# Nanobody substitutions against the toxin CcdB

The target is the bacterial toxin CcdB: MRQFDVHRNLGTTRAGYPYLIVLQSSLFRESDRRVVIPLARTARRSPGNGQLHPVFEIEGQSCSLMTLDLLTVPTDRLGPLVTNLAAESDAIIAAVDWMMNRGFG

The starting nanobody, numbered sequentially along its chain: QVQLVESGGGLVQPRGSLRLSCAASGFTDYILNVSWYRQAPGKEREMVSTINFLFDRTNYSDSVKGRFTISRDNAKNTVYLHMNSLKPEDTAVYYCNAKFLSSGPWGQGTQVTVSS

Structure prediction before any mutation:
């Protein structure tokens, strides 16, 4: 497990949310859980805030990072590894920082 | 657009049961959460139960835990609230809300009345 690994979502929500991205540092790879954010297929009604919801291309699809929908899941419930977005880490971390540091500067 | 329609409310005796339905129609692929809320006269709207569709994680308010069960039928785009052991304090208008991307619609509500 690496931070920013992107896994396929095999669940019933996969039409709108084809991927989940791992935020969890590899320092915690032995955990039985993963902290993830769902990646939504971009649509006309997608969020307009690029900083909070950065957009990435995955397998030829534009996907929005749904930062406010961050959740923990059991490690064995993630689908196959698709790619890793470490090259986009600045945008992802900025989005998480925006979510977590509101009002504390 | 996504539209939500609640049904299944009514008048029931204490310790009775009801099943509420929240049927979703329209552009439903992006629904991630459905929640039931209720509002009694003169009180603020309060969360009752929620289901997150990513892993079917459910949560319940303390006042209904053990008595109410939330479930869904994905093929019918419908979320149910199974209400058992009903009490007069459960009397309220029940609303469903769906999270659709960043925000989402509410239904118009269904009245549940538990008479003593």
């Amino acid at each position: 497990m690496r931070q920013f690994d992107v896994h396929r979502n095999l669940g019933t929500t996969r039409a709108g949310y084809p991927y989940l991205i791992v935020l969890q540092s590899s320092l915690f790879r032995e955990s039985d859980r993963r902290v993830v954010i769902p990646l939504a297929r971009t649509a006309r009604r997608s969020p307009g805030n690029g900083q909070l919801h950065p957009v990435f291309e995955i397998e030829g699809q534009s996907c929005s990072l749904m930062t406010l929908d961050l959740l923990t899941v059991p490690t064995d419930r993630l689908g196959p590894l698709v790619t890793n977005l470490a090259a986009e880490s600045d945008a992802i971390i900025a989005a998480v920082d925006w979510m977590m540091n509101r009002g504390f500067g | 657009q996504v539209q939500l329609v609640e049904s299944g409310g009514g008048l029931v005796q204490p310790r009775g049961s009801l099943r509420l339905s929240c049927a979703a129609s329209g552009f439903t692929d992006y629904i991630l959460n459905v929640s039931w809320y209720r509002q009694a006269p003169g009180k603020e709207r309060e969360m009752v139960s929620t289901i997150n569709f990513l892993f079917d994680r459910t949560n319940y308010s303390d006042s209904v835990k053990g008595r109410f069960t939330i479930s869904r039928d994905n093929a019918k785009n419908t979320v149910y609230l199974h209400m058992n052991s009903l009490k007069p304090e459960d009397t309220a208008v029940y609303y469903c809300n769906a999270k659709f991307l960043s925000s989402g619609p509410w239904g118009q509500g269904t009245q549940v009345t538990v008479s003593s």

Every structure here is computed, and all binding outcomes are inferred from those structures rather than measured.

## Tyr30Lys + Leu54Val

With the starting nanobody as the template, what happens when its CDR1 takes Tyr30Lys and its CDR2 takes Leu54Val?

Prediction: The pair is predicted to weaken binding greatly. In the template, Tyr30 lies against the target's Gly16, Tyr17, Arg41 and Ala43 and hydrogen-bonds to Tyr17 and Arg41, while Leu54 touches target Pro38 and Leu71. The mutant has no reliable pose, but losing a ring and shortening a hydrophobic side chain probably loosens both patches.

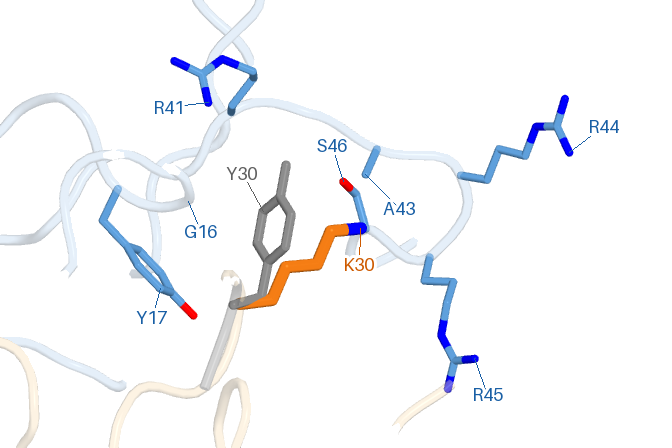
Tyr30Lys overlaid on the template's pose, with the old side chain gray, the new one orange, and target residues including Gly16, Tyr17 and Arg41 blue. Only one of the repeated predictions is pictured each time, with dashes for its possible hydrogen bonds; the text follows the consensus of the predictions, so the two can differ.

## Phe55Glu + Lys99Asn

How does the same template respond to Phe55Glu in CDR2 with Lys99Asn in CDR3?

Prediction: Binding is predicted to weaken sharply, and the mutant cannot be placed with confidence. Phe55 rests on target Leu20, Leu71, Val73 and Arg77, a mostly hydrophobic patch that probably suits a carboxylate poorly. Neutral asparagine also cannot reproduce the salt bridge from Lys99 to target Asp69.

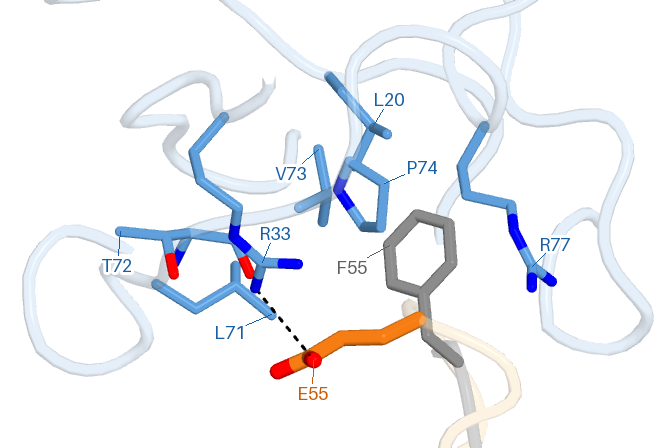
Phe55Glu beside target Leu20, Leu71, Val73 and Arg77.

## Asp29Val + Leu101Glu

What follows from removing a negative charge in CDR1 through Asp29Val and adding one in CDR3 through Leu101Glu?

Prediction: These substitutions are predicted to weaken binding severely. Asp29 originally touches target Ala15, and Leu101 leans on target Arg45. Glutamate could in principle pair with that arginine, but no dependable pose emerges to support this. Position 101 may instead need nonpolar surface against the arginine's carbon chain.

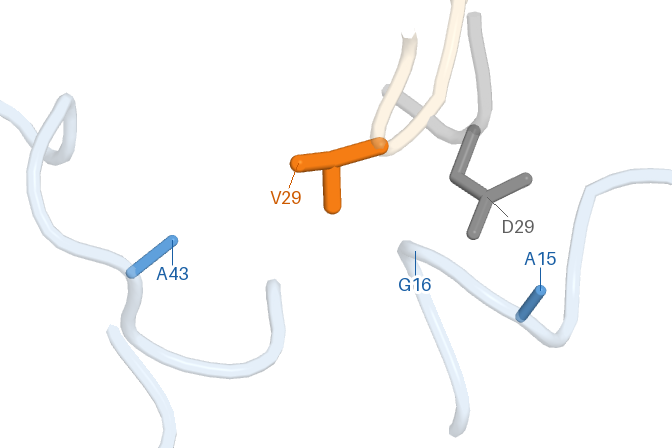
Asp29Val superimposed on the template's pose, near target Ala15, Gly16 and Ala43.

## Phe53Tyr + Phe55Tyr

Phe53Tyr and Phe55Tyr each add a hydroxyl to a CDR2 ring. What is the effect?

Prediction: Much weaker binding is predicted, with no trustworthy placement on CcdB. Phe53 only grazes target Thr12 and Thr13, whereas Phe55 sits against target Leu20, Leu71 and Val73. Burying a hydroxyl there could be costly, although the two substitutions cannot be separated here.

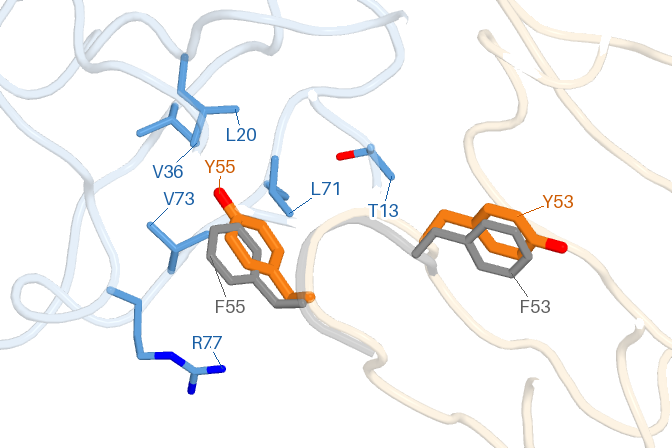
Phe53Tyr + Phe55Tyr overlaid on the template's pose, with target Thr13, Leu20, Leu71 and Val73.

## Tyr30Val + Lys99Arg

How does a mutant with Tyr30Val in CDR1 and Lys99Arg in CDR3 fare?

Prediction: The combination is predicted to weaken binding greatly, and its pose is uncertain. Arginine keeps the positive charge that Lys99 offers target Asp69. Valine, however, has neither the ring that Tyr30 lays against target Gly16 and Tyr17 nor the hydroxyl that bonds to the target's Arg41 backbone, making it the likelier cause.

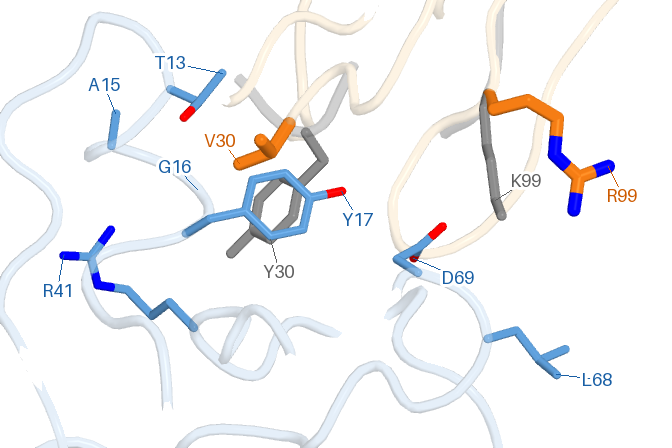
Tyr30Val + Lys99Arg laid onto the template's pose, near target Tyr17, Arg41 and Asp69.

## Leu54Asp + Phe55His

What do the adjacent CDR2 substitutions Leu54Asp and Phe55His do?

Prediction: They are predicted to weaken binding by a wide margin. Leu54 and Phe55 together cover target Leu20, Pro38, Leu71 and Val73. The mutant yields no credible complex, plausibly because a charged side chain and a polar ring would shed water there with little in return.

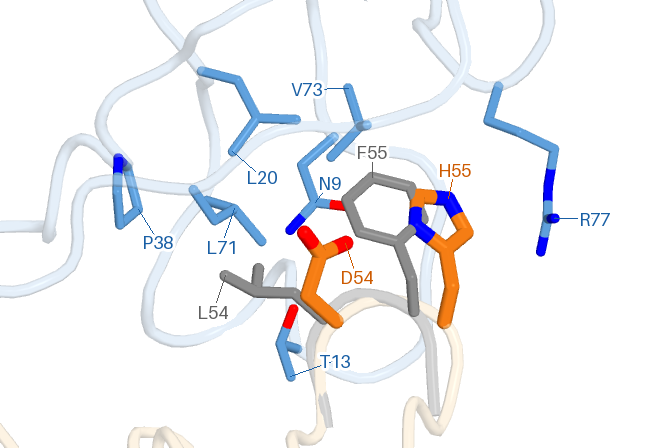
Leu54Asp + Phe55His superimposed on the template's pose, with target Leu20, Pro38, Leu71 and Val73.

## Arg57Glu + Leu101Val

Arg57Glu reverses a CDR2 charge, and Leu101Val shortens a CDR3 side chain. What results?

Prediction: Binding is predicted to weaken drastically. In the template, Arg57 hydrogen-bonds to the backbone of target Thr72, and Leu101 meets target Arg45. Glutamate cannot donate a hydrogen bond as arginine does, and valine has less reach than leucine. Without a reliable pose, either explanation remains possible.

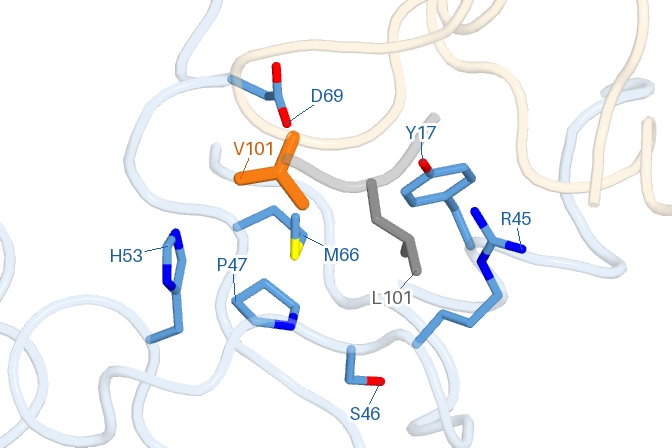
Leu101Val overlaid on the template's pose, near target Arg45, Pro47 and Met66.

## Asp29Gly + Leu101Thr

How does the template take Asp29Gly in CDR1 together with Leu101Thr in CDR3?

Prediction: This mutant is predicted to bind far more weakly, and its position on CcdB is unresolved. Glycine removes the side chain beside target Ala15 and may make CDR1 more flexible. Threonine, smaller and more polar than leucine, probably offers target Arg45 less surface.

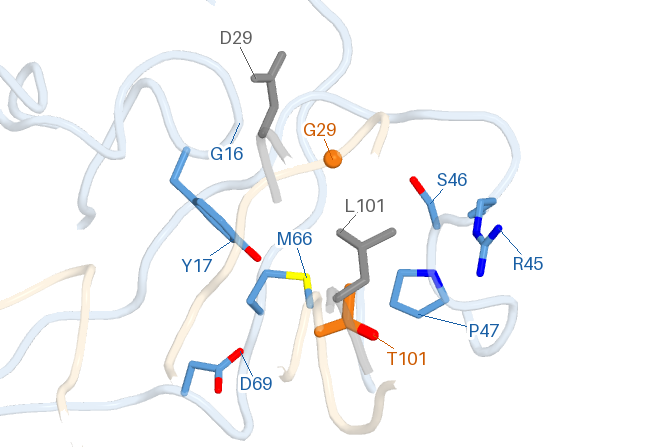
Asp29Gly + Leu101Thr laid onto the template's pose, with target Gly16, Tyr17, Arg45 and Met66.

## Leu32Val + Leu101Trp

What if CDR1 loses bulk through Leu32Val while CDR3 gains it through Leu101Trp?

Prediction: The exchange is predicted to weaken binding greatly. Leu32 contacts target Tyr17 and Asp69, which valine may not reach, and tryptophan's double ring may fit poorly where Leu101 meets target Arg45. The modelled complex is too uncertain to distinguish these ideas.

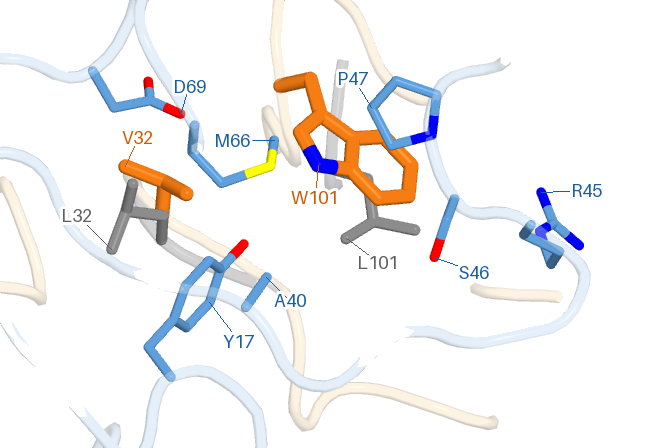
Leu32Val + Leu101Trp superimposed on the template's pose, near target Tyr17, Arg45, Met66 and Asp69.

## Tyr30Ile + Ile31Tyr

Tyr30Ile and Ile31Tyr swap two neighbors in CDR1. How does binding change?

Prediction: It is predicted to weaken sharply, with no convincing pose. Tyr30 packs and hydrogen-bonds at target Tyr17 and Arg41, while Ile31 merely brushes target Thr13 and Tyr17. Neighboring side chains often point different ways, so the relocated tyrosine probably cannot do the same job. The starting nanobody remains the template.

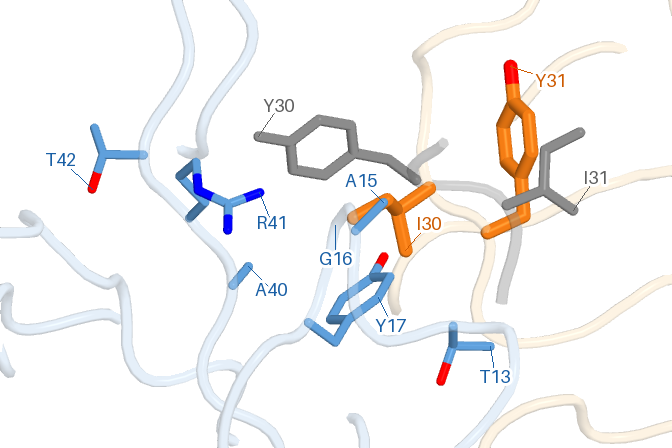
Tyr30Ile + Ile31Tyr overlaid on the template's pose, with target Thr13, Gly16, Tyr17 and Arg41.

## Leu101Phe + Ser102Gly

What do the adjacent CDR3 substitutions Leu101Phe and Ser102Gly do?

Prediction: They are predicted to strengthen binding, and this mutant becomes the template. Where leucine touched only target Arg45, Phe101 also reaches target Ser46, Pro47 and Met66. Gly102 gives up serine's faint contact with target Pro47 and Met66. The flat ring's broader packing is a plausible source of the gain, though glycine may help the loop adjust. The salt bridge from Lys99 to target Asp69 disappears, suggesting that it is dispensable here.

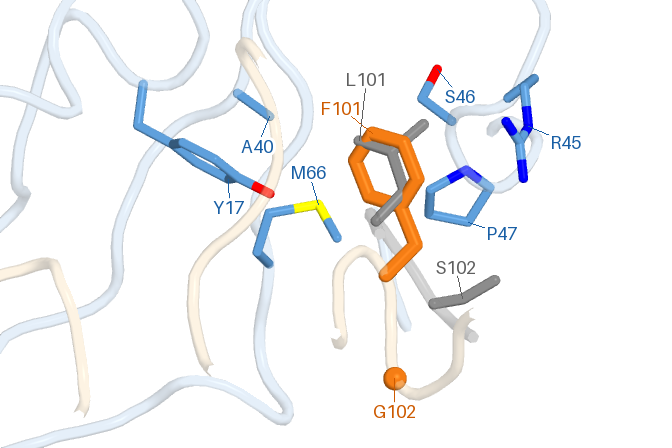
Leu101Phe + Ser102Gly beside target Arg45, Ser46, Pro47 and Met66.

## Phe27Glu + Phe100Ala

How does the new template respond to Phe27Glu in CDR1 and Phe100Ala in CDR3?

Prediction: The pair is predicted to strengthen binding greatly, and both substitutions join the template. Phe27 had no lasting contact with CcdB, whereas Glu27 forms a salt bridge with target Arg44. Ala100 keeps little of phenylalanine's contact with target Arg45, but binder Tyr30 now meets that arginine while leaving target Ala43. Binder Phe101 adds target Tyr17 and Ala40. The gain may reflect the new charge pair, room for neighboring rings to settle, or both.

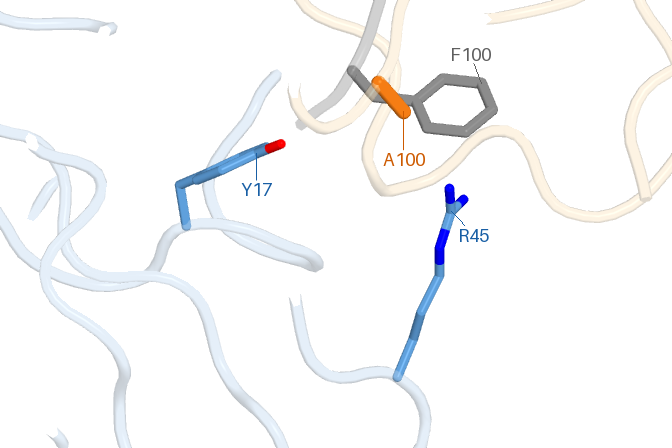
Phe100Ala beside target Tyr17 and Arg45.

## Phe53Gly + Leu54Glu

What happens when this template's CDR2 receives Phe53Gly and Leu54Glu?

Prediction: Binding is predicted to weaken severely, so neither substitution is kept. Gly53 replaces a glancing contact with a backbone hydrogen bond to target Thr12. Glu54 bonds to target Thr13 and still touches target Leu71, but lacks leucine's contact with target Pro38. Elsewhere, Glu27 loses its salt bridge, Phe55 leaves target Leu71, and Phe101 stops packing against target Tyr17. The new hydrogen bonds, including others from the backbones of binder Asp29 and Phe101, apparently do not repay these losses.

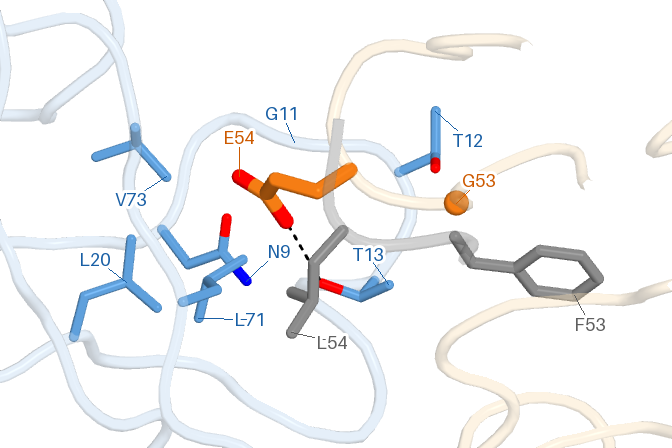
Phe53Gly + Leu54Glu near target Thr12, Thr13 and Leu71.

## Leu54Tyr + Arg57Gln

How does a mutant carrying Leu54Tyr and Arg57Gln in CDR2 compare with the template?

Prediction: Its predicted binding is far weaker. Tyr54 retains leucine's partners, target Thr13, Pro38 and Leu71, but Gln57 loses arginine's hydrogen bond to the target's Thr72 backbone. Binder Phe53 gains a backbone bond to target Thr12, while binder Leu32, Phe55 and Asn74 lose contact with target Thr13, Leu71 and Thr12, respectively. The larger ring may displace its neighbors, compounding the loss at position 57.

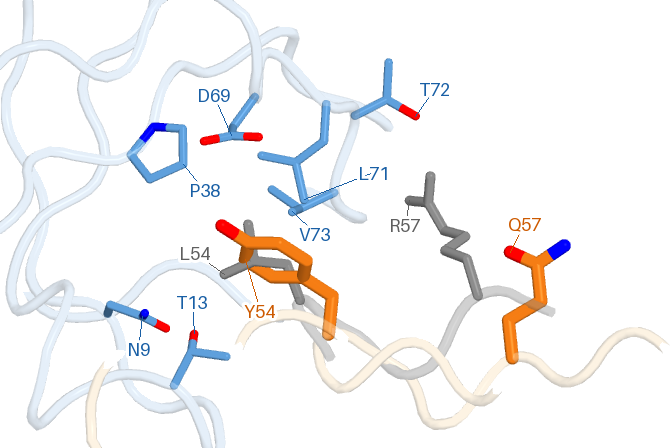
Leu54Tyr + Arg57Gln with target Thr13, Pro38, Leu71 and Thr72.

## Asp29His + Phe101Val

What is the effect of Asp29His in CDR1 combined with Phe101Val in CDR3?

Prediction: Together they are predicted to weaken binding greatly. His29 touches target Ala15 just as aspartate did. Val101 keeps target Tyr17 and Arg45 but no longer reaches target Ala40, Ser46, Pro47 or Met66. Binder Tyr30 also loses its packing against target Tyr17, and binder Leu32 leaves target Thr13. The smaller footprint at position 101 is the likelier cause, though the lost charge at position 29 could contribute.

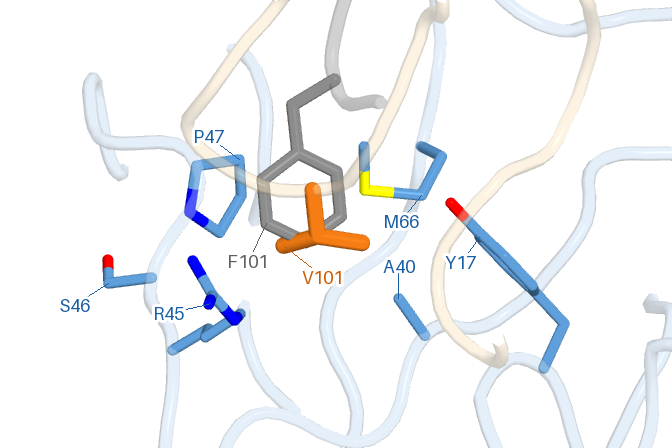
Phe101Val among target Tyr17, Ala40, Arg45, Ser46, Pro47 and Met66.

## Phe55Tyr + Ala100Gln

Phe55Tyr in CDR2 and Ala100Gln in CDR3 both add hydrogen-bonding groups. What results?

Prediction: Binding is predicted to weaken, and the template stands. Tyr55 keeps target Leu71 and Val73, adds target Thr72 and Pro74, and bonds to the Thr72 backbone, but leaves target Leu20 and Arg77. Gln100 hydrogen-bonds to target Arg45, which alanine scarcely reached. Binder Tyr30 gains a bond to target Arg41 and trades target Arg45 for Ala43. The Glu27 salt bridge and the contact between Phe101 and target Tyr17 vanish, so the added polar bonds seem to displace more useful interactions.

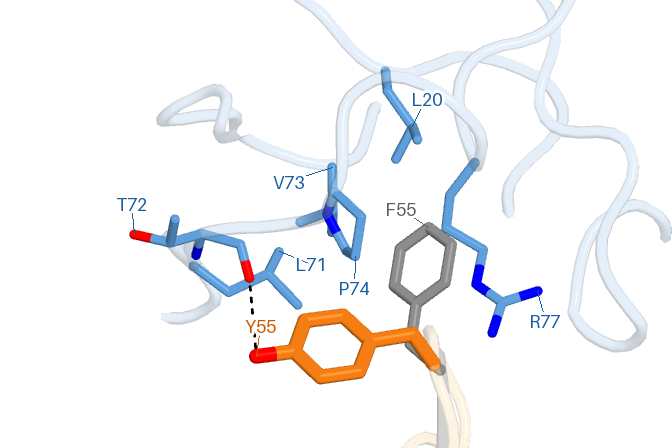
Phe55Tyr near target Leu20, Leu71, Thr72, Val73 and Pro74.

## Leu32Tyr + Phe55Trp

How does the template take two larger side chains, Leu32Tyr in CDR1 and Phe55Trp in CDR2?

Prediction: These substitutions are predicted to weaken binding sharply. Leu32 sat against target Thr13, Tyr17 and Asp69, whereas Tyr32 only skims the latter two. Of phenylalanine's partners, Trp55 keeps just target Leu71. Binder Asp29 and Asp56 gain salt bridges to target Arg41 and Arg77, but binder Glu27, Tyr30 and Leu54 lose target Arg44, Arg45 and Leu71, respectively. The added bulk probably pushes the nanobody out of its close fit.

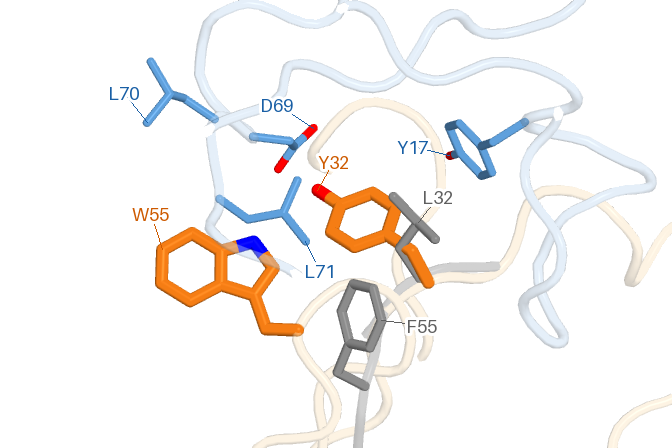
Leu32Tyr + Phe55Trp with the template laid onto the mutant's pose, near target Tyr17, Asp69 and Leu71.

## What CcdB wants from a binder

The best design overall carries Phe27Glu + Phe100Ala + Leu101Phe + Ser102Gly: QVQLVESGGGLVQPRGSLRLSCAASGETDYILNVSWYRQAPGKEREMVSTINFLFDRTNYSDSVKGRFTISRDNAKNTVYLHMNSLKPEDTAVYYCNAKAFGSGPWGQGTQVTVSS

It is predicted to bind far more strongly than the starting nanobody, and its interface is modelled with moderate confidence.

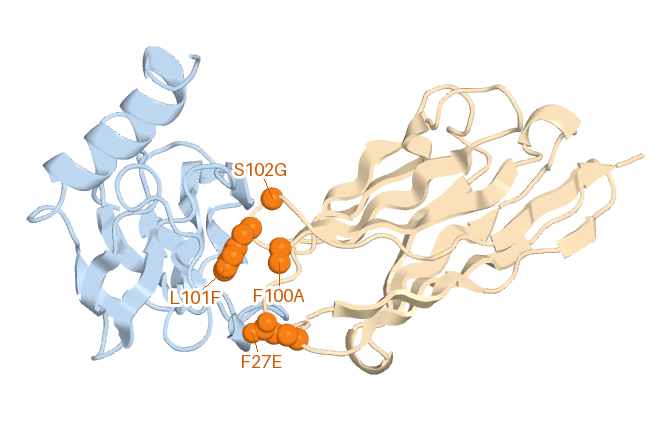
The final complex, with CcdB pale blue, the nanobody pale orange, and side chains that differ from the start as orange spheres.

Every mutant carries paired substitutions, so preferences at single positions are inferences. The predictions favor aromatic rings at binder positions 30 and 101. Tyr30 packs and hydrogen-bonds around target Tyr17 and Arg41, while Phe101 spreads across the surface around target Arg45, Pro47 and Met66. They also favor hydrophobic side chains of the original size at binder Leu32, beside target Tyr17, and at binder Leu54 and Phe55, over the patch around target Leu71.

Around this core, the favored design pairs acidic Glu27 with target Arg44, keeps Arg57 as a donor to the target's Thr72 backbone, and has small residues at positions 100 and 102. Binder Asp29 stays against target Ala15. Framework Arg72 and Asn74 contact target Thr12 but remain untested.

The predictions argue against removing the ring at binder position 30, placing polar or bulkier side chains at 54 and 55, and using small, acidic or tryptophan side chains at 101. They also disfavor new hydrogen bonds or salt bridges that come at the expense of existing packing.